Interviewer: The site on this Lactobacillaceae GNAT family N-acetyltransferase mixes acidic and basic side chains with exposed hydrophobic ones. How does an antibody Fv cover the greasy parts while giving the polar groups suitable partners?

The target sequence is: MICSVIIKNNKLAFQEYKTMSQKLSFQKASENDLEQIVSMYRISFKKLYDRYHDEKTSPYKEPAEVIQRKIRQNSSFFFFITEDRVRVGLIRVMLDPKQPNAKISPLLVLPSFQGQKIAQHALAAIENLFPDIKTWYVDTIKQEDKLVHLYLKCGYKIIEDKNQNIQPGMDLVFFSKES

The starting Fv is: VH: QVQLQQSGAELVKPGASVKLSCKASGYTFTDHNIYWVKQRPGQGLEWIGEIDPEEGDTNFNEKFKSKATLTVDKSSSTAYMQLSSLTSEDSAVYYCTRLPGIRYWGQGTLVTVSA VL: DIQMTQSPASLSVSVGETVTITCRASENLDGLLAWYQQKQGKSPQLLVYAAKFLADGVPSRFSGSGSGTQYSLKINSLQSEDFGSYYCQHKDDDTVTFGGGTKLEIK

In silico complex, binder last:
Amino acid sequence: MICSVIIKNNKLAFQEYKTMSQKLSFQKASENDLEQIVSMYRISFKKLYDRYHDEKTSPYKEPAEVIQRKIRQNSSFFFFITEDRVRVGLIRVMLDPKQPNAKISPLLVLPSFQGQKIAQHALAAIENLFPDIKTWYVDTIKQEDKLVHLYLKCGYKIIEDKNQNIQPGMDLVFFSKES
Amino acid sequence: QVQLQQSGAELVKPGASVKLSCKASGYTFTDHNIYWVKQRPGQGLEWIGEIDPEEGDTNFNEKFKSKATLTVDKSSSTAYMQLSSLTSEDSAVYYCTRLPGIRYWGQGTLVTVSA
Amino acid sequence: DIQMTQSPASLSVSVGETVTITCRASENLDGLLAWYQQKQGKSPQLLVYAAKFLADGVPSRFSGSGSGTQYSLKINSLQSEDFGSYYCQHKDDDTVTFGGGTKLEIK
Repeated sequence: MICSVIIKNNKLAFQEYKTMSQKLSFQKASENDLEQIVSMYRISFKKLYDRYHDEKTSPYKEPAEVIQRKIRQNSSFFFFITEDRVRVGLIRVMLDPKQPNAKISPLLVLPSFQGQKIAQHALAAIENLFPDIKTWYVDTIKQEDKLVHLYLKCGYKIIEDKNQNIQPGMDLVFFSKES
Repeated sequence: QVQLQQSGAELVKPGASVKLSCKASGYTFTDHNIYWVKQRPGQGLEWIGEIDPEEGDTNFNEKFKSKATLTVDKSSSTAYMQLSSLTSEDSAVYYCTRLPGIRYWGQGTLVTVSA
Repeated sequence: DIQMTQSPASLSVSVGETVTITCRASENLDGLLAWYQQKQGKSPQLLVYAAKFLADGVPSRFSGSGSGTQYSLKINSLQSEDFGSYYCQHKDDDTVTFGGGTKLEIK
């Protein structure tokens, strides 16, 4: 299913992928979902924006037209993370056009649904949806210990020479995971 | 199908303790926090606390920190709540659930504290 | 410590009428508000999440709206199965808060 969808015009994105428990699935977003995606960005990134006031890299105020362009990109896929018929989160997969690499940006779980290990399961399940990808990349705020711990727990490793200072008190730390 | 099946009704005396159970099935027990909610007769819902079944970590509504103790038994996929030093104010239906936004609630356990 | 006030506390209405229930919070919730329906003798059921999105299978006569500190649940053309109690709910990393509830009764 996954390989054939990639070969057959990426139709994989229109099919649900279920975990071992069969309660979490991915639903590909389209331009018709723009309002909901924007709402999820505003809700989910507000706390980090309030803490750091990052005007340069924060998704919190990303304009709707920029998000719309990301939905339209051929190598960029937004998926709703769906559990029990509720869209509890959002994950975007960015495929490298020439290498078997992917980057996740963003991964969010609506704060109302945190404490359910949804992000952890989505990170594991998304790899199975893209079996041809050999290396996965993510980045997060170094000072956010819970986010750093999440990726380490999921088997990601810090890329030691890639930390990027964004402003005083806020650094990006970068991770990779071999599939 | 996900189910949270709670223990039966309890009739207890003031000053005693009671231990309520919530057995989970149809999903991997350690994947979801279990929340406990109190509802007194004719009244609204109150959050008591939550427990992470994998790590055993708990988080409580301040009002209930000295009243409730939350535990789990991973081998039986069962969450427990013990209520101590019971008074008439503790007479209520108690629910376990996977909150929020998920429709899986236990059926509730009625606790009646009566002299 | 977020406080949430629902109004009205109770409401007597007839089938076919339109009802609006409100929830006011002591501080900005940033849209992190859910609505639950509880029928007599039953567990609560999710209706609305993130202020305005219907849970799957919820009839379209239900709608949620609001932002900041004020939120509403609207029920158009009330049906007999809609009577019961309604609760707003907020959850963040640290706390879960319910509104006081609104009891919707047959007139």

Designer: We can compare mutants with the parent sequence, the best design at each point, numbering sequentially along each chain. All structures and binding outcomes here come from computation, not from measurement.

Interviewer: Light-chain Asp30 rests against the target's Lys46. What does D30E do?

Designer: It is predicted to be neutral. Glutamate keeps both the charge and the contact, so the extra reach seems to add nothing.

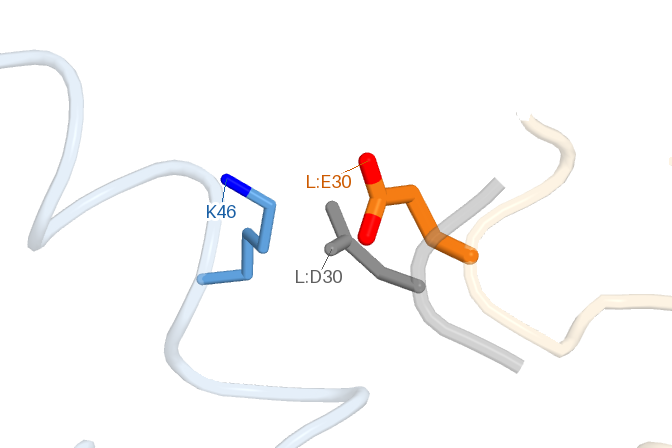
Light-chain D30E beside target Lys46, with the old side chain gray, the new one orange and target residues blue. Here and below, any dashes link polar atoms that lie close in one sampled model; the text follows the consensus of the predictions, so the two can differ.

Interviewer: And heavy-chain Y27Q+R98V? Tyr27 has no stable contact, while Arg98 forms a salt bridge with the target's Glu83.

Designer: The mutant ranks about level. Gln27 meets the target's Lys23 and Val98 loses the bridge, but heavy-chain Arg103 now pairs with target Asp84, which may compensate.

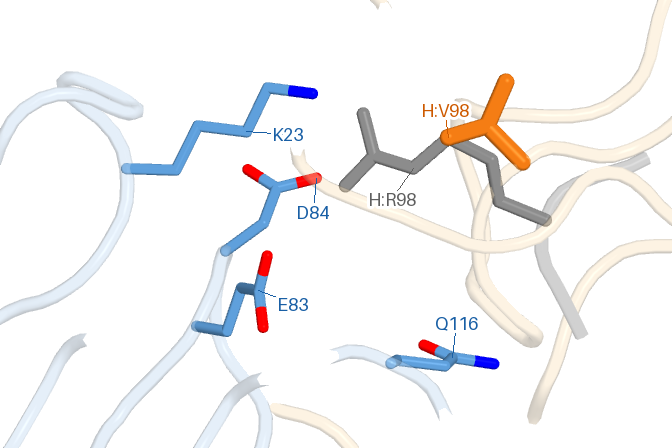
Heavy-chain R98V with target Lys23, Glu83, Asp84 and Gln116.

Interviewer: What about heavy-chain G101I+I102R, in CDR-H3? Gly101 makes no lasting contact, and Ile102 grazes the target's Asp84.

Designer: Predicted affinity is essentially unchanged. Ile101 packs against the target's Glu83, Val86, Val88 and Phe113, and Arg102 bridges to Asp84. The costs of removing water or losing glycine's flexibility might cancel those gains.

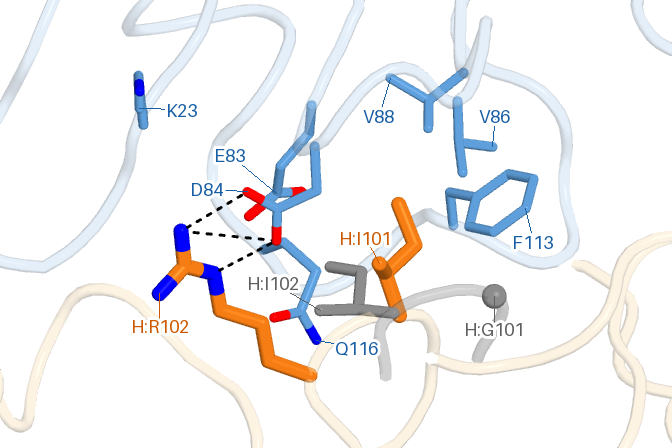
Heavy-chain G101I+I102R with target residues including Glu83, Asp84, Val86, Val88 and Phe113.

Interviewer: Take heavy-chain D31S with light-chain Y49M. Asp31 hydrogen-bonds to the target's His121. Tyr49, a framework residue, lies against target Val86, Arg87, Leu110 and Phe113, and hydrogen-bonds to the Arg87 backbone.

Designer: This is expected to be a far weaker binder. No reliable binding arrangement emerges, so there are no new contacts to read. Serine is shorter and uncharged, and methionine lacks the ring and hydroxyl; either change could be responsible.

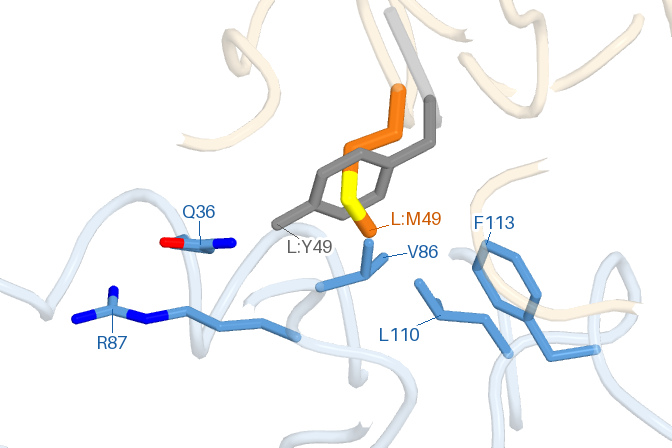
Light-chain Y49M with target Gln36, Val86, Arg87, Leu110 and Phe113.

Interviewer: How does heavy-chain T30Q+Y35T fare? The Thr30 backbone hydrogen-bonds to the target's Lys117, and Tyr35 brushes target Gln114, Gly115 and Gln116.

Designer: It ranks alongside the parent sequence. Gln30 only skims Lys117 and Thr35 falls out of contact, while heavy-chain Asp31 settles against Lys117. The original contacts appear replaceable here.

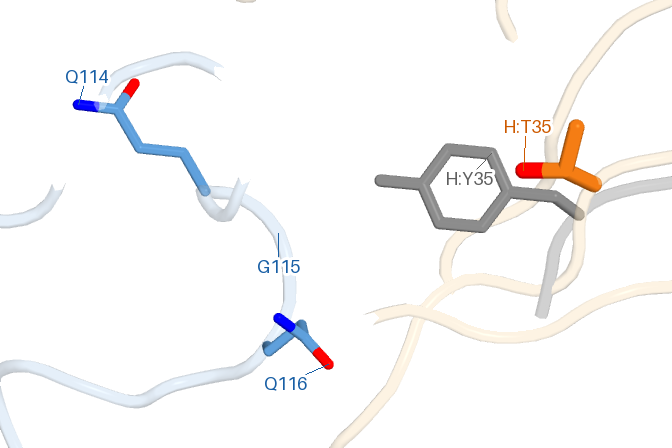
Heavy-chain Y35T near target Gln114, Gly115 and Gln116.

Interviewer: Consider heavy-chain H32Y+I102R. His32 hydrogen-bonds to the target's Glu83 and Gln116, and Ile102 lightly touches Asp84.

Designer: The pair is predicted to diminish binding. Tyr32 bonds to target Gln22 and Glu83 but only packs against Gln116, and Arg102 reaches Asp84 through its backbone, without a salt bridge. The larger ring may fit this polar spot poorly, though its effect isn't isolated.

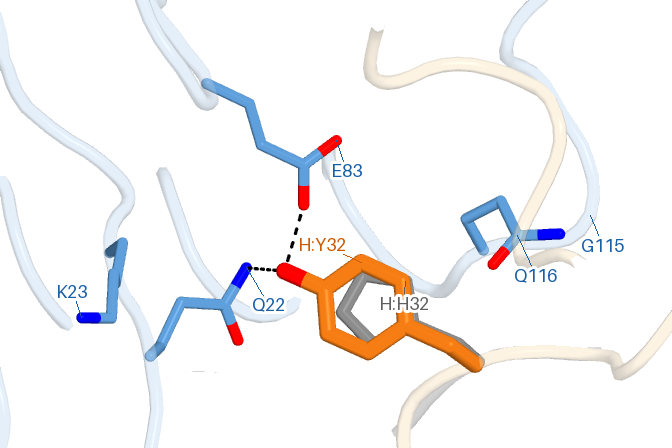
Heavy-chain H32Y with target Gln22, Lys23, Glu83, Gly115 and Gln116.

Interviewer: Heavy-chain Arg103, in CDR-H3, has no persistent contact with the target. What happens with R103N?

Designer: Predicted affinity is much higher, and this becomes the parent sequence. Asn103 makes no stable contact either, and light-chain Lys91 even loses a hydrogen bond to the target's Gln114 backbone. The contacts don't explain the gain; an effect on loop shape or charge is only a guess.

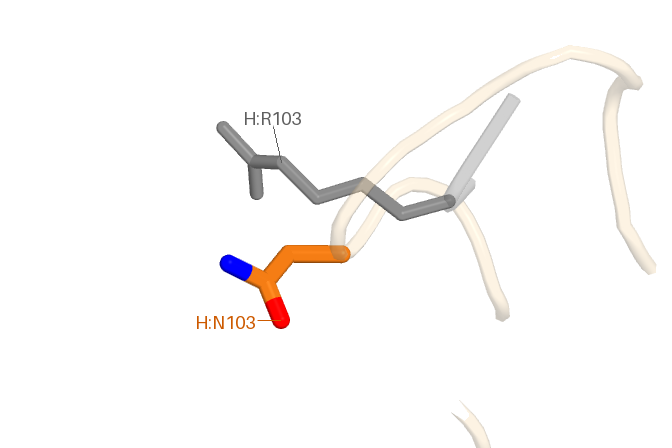
Heavy-chain R103N, with no target residue near enough to be drawn.

Interviewer: What of light-chain Y49I+D93L? Tyr49 now also hydrogen-bonds to the target's Gln36, and Asp93 pairs with target Lys47.

Designer: That mutant ranks lower. Ile49 keeps only Val86 and Phe113, losing both hydrogen bonds, and Leu93 gives up the salt bridge for faint contact with target Gln114 and Gly115. The reduced coverage at 49 is a plausible cause, but the substitutions come together.

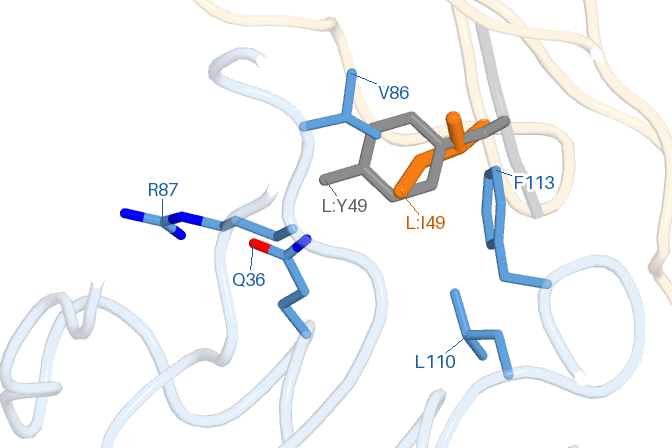
Light-chain Y49I with target Gln36, Val86, Arg87, Leu110 and Phe113.

Interviewer: Light-chain Phe53, in CDR-L2, lies against Gln36 and Ser39 on a target helix. And F53I?

Designer: It is predicted to be strongly deleterious. Ile53 holds no contact, and the losses spread: light-chain Tyr49 and Lys52 release target Gln36 and Glu35, and heavy-chain Arg98 releases target Glu83. A flat ring probably seats the loop on the helix in a way a branched side chain cannot.

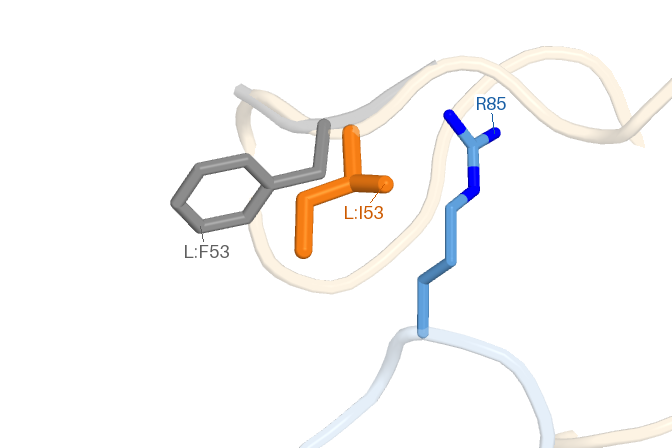
Light-chain F53I, with the old binder laid onto the new pose and target Arg85 drawn.

Interviewer: Suppose we take light-chain Y49F+A55F. Tyr49 has its packing and its bonds to the target's Gln36 and Arg87, while Ala55 just reaches target Arg85 and Val86.

Designer: Predicted affinity is far lower. Phe49 still covers Val86, Leu110 and Phe113, but both hydrogen bonds go. Phe55 meets Val86, and light-chain Asp56 loses its backbone bond to Arg85. The missing hydroxyl, crowding at 55, or both could be at fault.

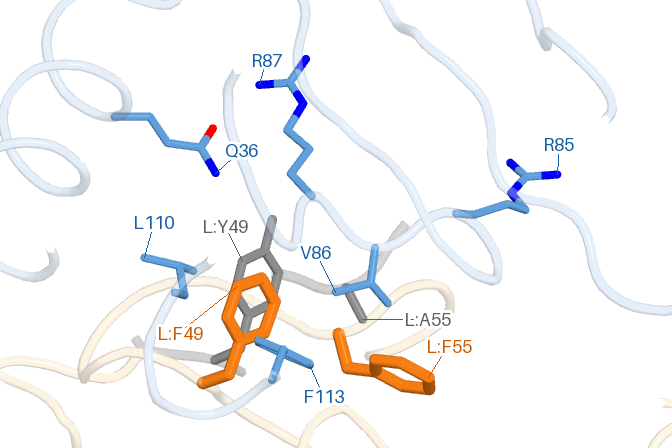
Light-chain Y49F+A55F with target Gln36, Arg85, Val86, Arg87, Leu110 and Phe113.

Interviewer: What comes of heavy-chain L99G with light-chain A55V? Leu99 has no regular contact in this parent sequence, and Ala55 skims the target's Arg85 and Val86.

Designer: The combination is predicted to boost binding, and both substitutions carry forward. Val55 packs against Arg85 and Val86, Gly99 grazes target Gln116, and heavy-chain Pro100 gains contact with target Glu83. Valine may fill a small gap while glycine lets CDR-H3 settle, but I can't divide the credit.

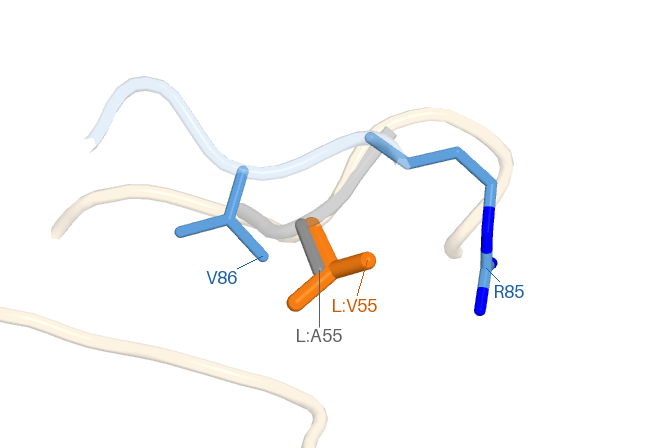
Light-chain A55V beside target Arg85 and Val86.

Interviewer: Back at light-chain Phe53, against the target's Gln36 and Ser39, what does F53Y do?

Designer: It is expected to bind about equally well. Tyr53 keeps the same contacts. Set beside the isoleucine result, that suggests the ring matters and a hydroxyl is merely tolerated.

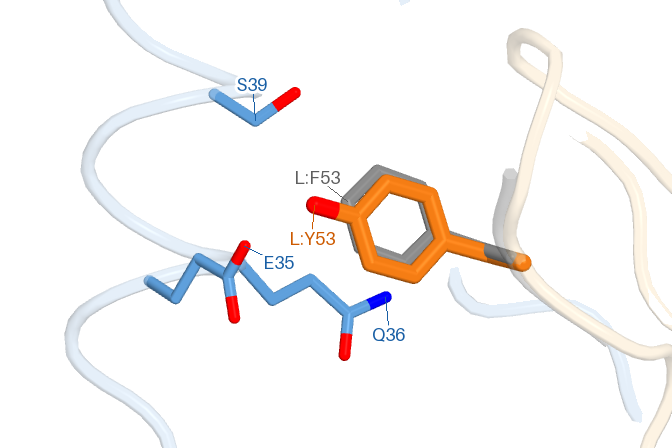
Light-chain F53Y with target Glu35, Gln36 and Ser39.

Interviewer: How about heavy-chain I102F with light-chain D93I? Ile102 now has no firm contact, and Asp93 bridges to the target's Lys47.

Designer: This is expected to be a stronger binder, and it becomes the parent sequence. Phe102 makes no stable contact, and Ile93 only brushes target Pro111, Gln114 and Gly115. However, heavy-chain Pro100 gains target Ile118, and heavy-chain Asn103 hydrogen-bonds to the target's Asp84 backbone. The benefit may be indirect, through CDR-H3 seating, and the Lys47 bridge looks dispensable.

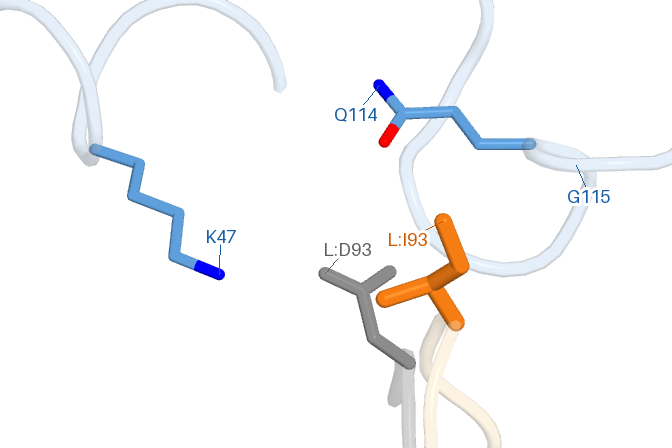
Light-chain D93I with target Lys47, Gln114 and Gly115.

Interviewer: Heavy-chain Tyr27 is in slight contact with the target's Ser21. What does Y27E bring?

Designer: The substitution is predicted to be neutral. Glu27 forms a salt bridge with target Lys23, but heavy-chain Arg98 and Asn103 lose their bonds to target Asp84. The gain and losses may offset each other.

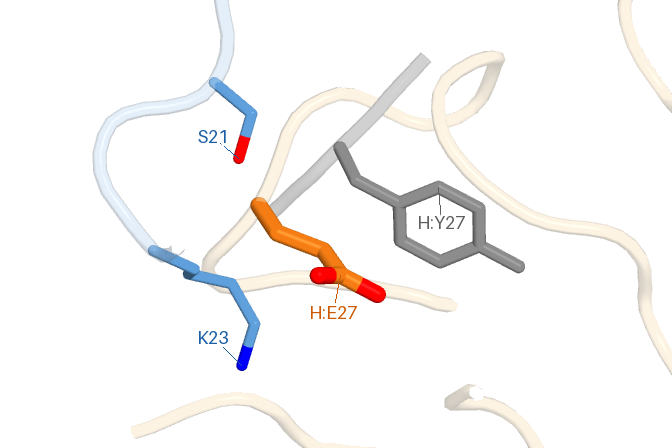
Heavy-chain Y27E near target Ser21 and Lys23.

Interviewer: And heavy-chain G101P with light-chain K52S? Gly101 grazes the target's Phe113, and Lys52 pairs with target Glu35.

Designer: The mutant ranks lower. Pro101 packs against target Val86, Val88 and Phe113, but heavy-chain Pro100 loses Glu83 and Val88, and Ser52 leaves Glu35 unpaired. The lost bridge or a stiffened loop could account for it.

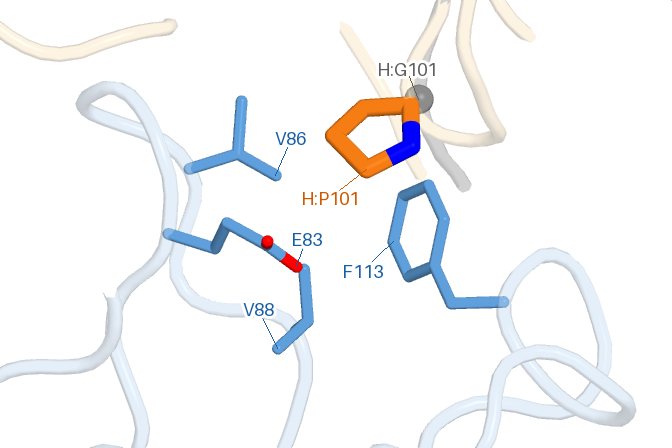
Heavy-chain G101P with target Glu83, Val86, Val88 and Phe113.

Interviewer: Which design comes out best overall?

Designer: The one with heavy-chain L99G+I102F+R103N and light-chain A55V+D93I. It ranks far higher than the starting Fv, and its interface is modelled with confidence.

Its sequence is: VH: QVQLQQSGAELVKPGASVKLSCKASGYTFTDHNIYWVKQRPGQGLEWIGEIDPEEGDTNFNEKFKSKATLTVDKSSSTAYMQLSSLTSEDSAVYYCTRGPGFNYWGQGTLVTVSA VL: DIQMTQSPASLSVSVGETVTITCRASENLDGLLAWYQQKQGKSPQLLVYAAKFLVDGVPSRFSGSGSGTQYSLKINSLQSEDFGSYYCQHKDIDTVTFGGGTKLEIK

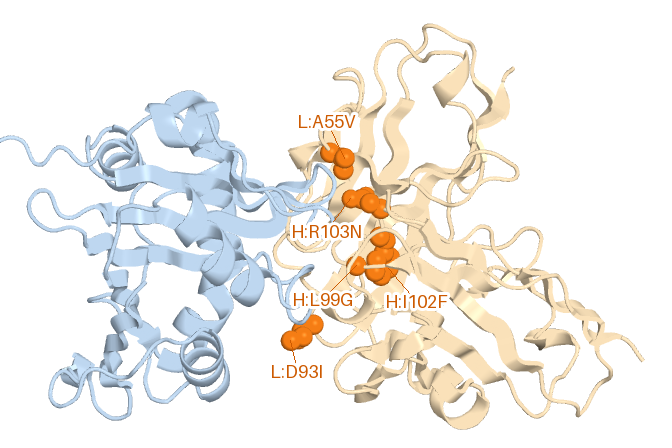
The final complex, with the target pale blue, the binder pale orange and the side chains that differ from the start as orange spheres.

Interviewer: So what does this target want from a binder?

Designer: The predictions favor light-chain Tyr49 over the target's Val86, Leu110 and Phe113, with hydrogen bonds to Gln36 and the Arg87 backbone. Every mutant replacing it ranks lower, though each carries a second substitution. They also favor an aromatic ring at light-chain 53, with a small hydrophobe at 55 in the best design.

On the heavy chain, Pro100 covers target Val88, Phe113 and Ile118, flanked by glycines, and asparagine is clearly preferred to arginine at 103. Complementary charges surround this core: heavy-chain Arg98 meets target Glu83 and Asp84, heavy-chain Asp52 and Glu54 meet Lys117, and light-chain Asp30 and Lys52 meet Lys46 and Glu35. Heavy-chain Asp31 and His32 add hydrogen bonds to target His121 and Glu83.

The predictions argue against giving up the ring at light-chain 53, and for caution with bulk at light-chain 55 or heavy-chain 32. Nor do they reward contacts for their own sake: mutants with added packing at heavy-chain 101 or a new salt bridge at heavy-chain 27 rank no higher.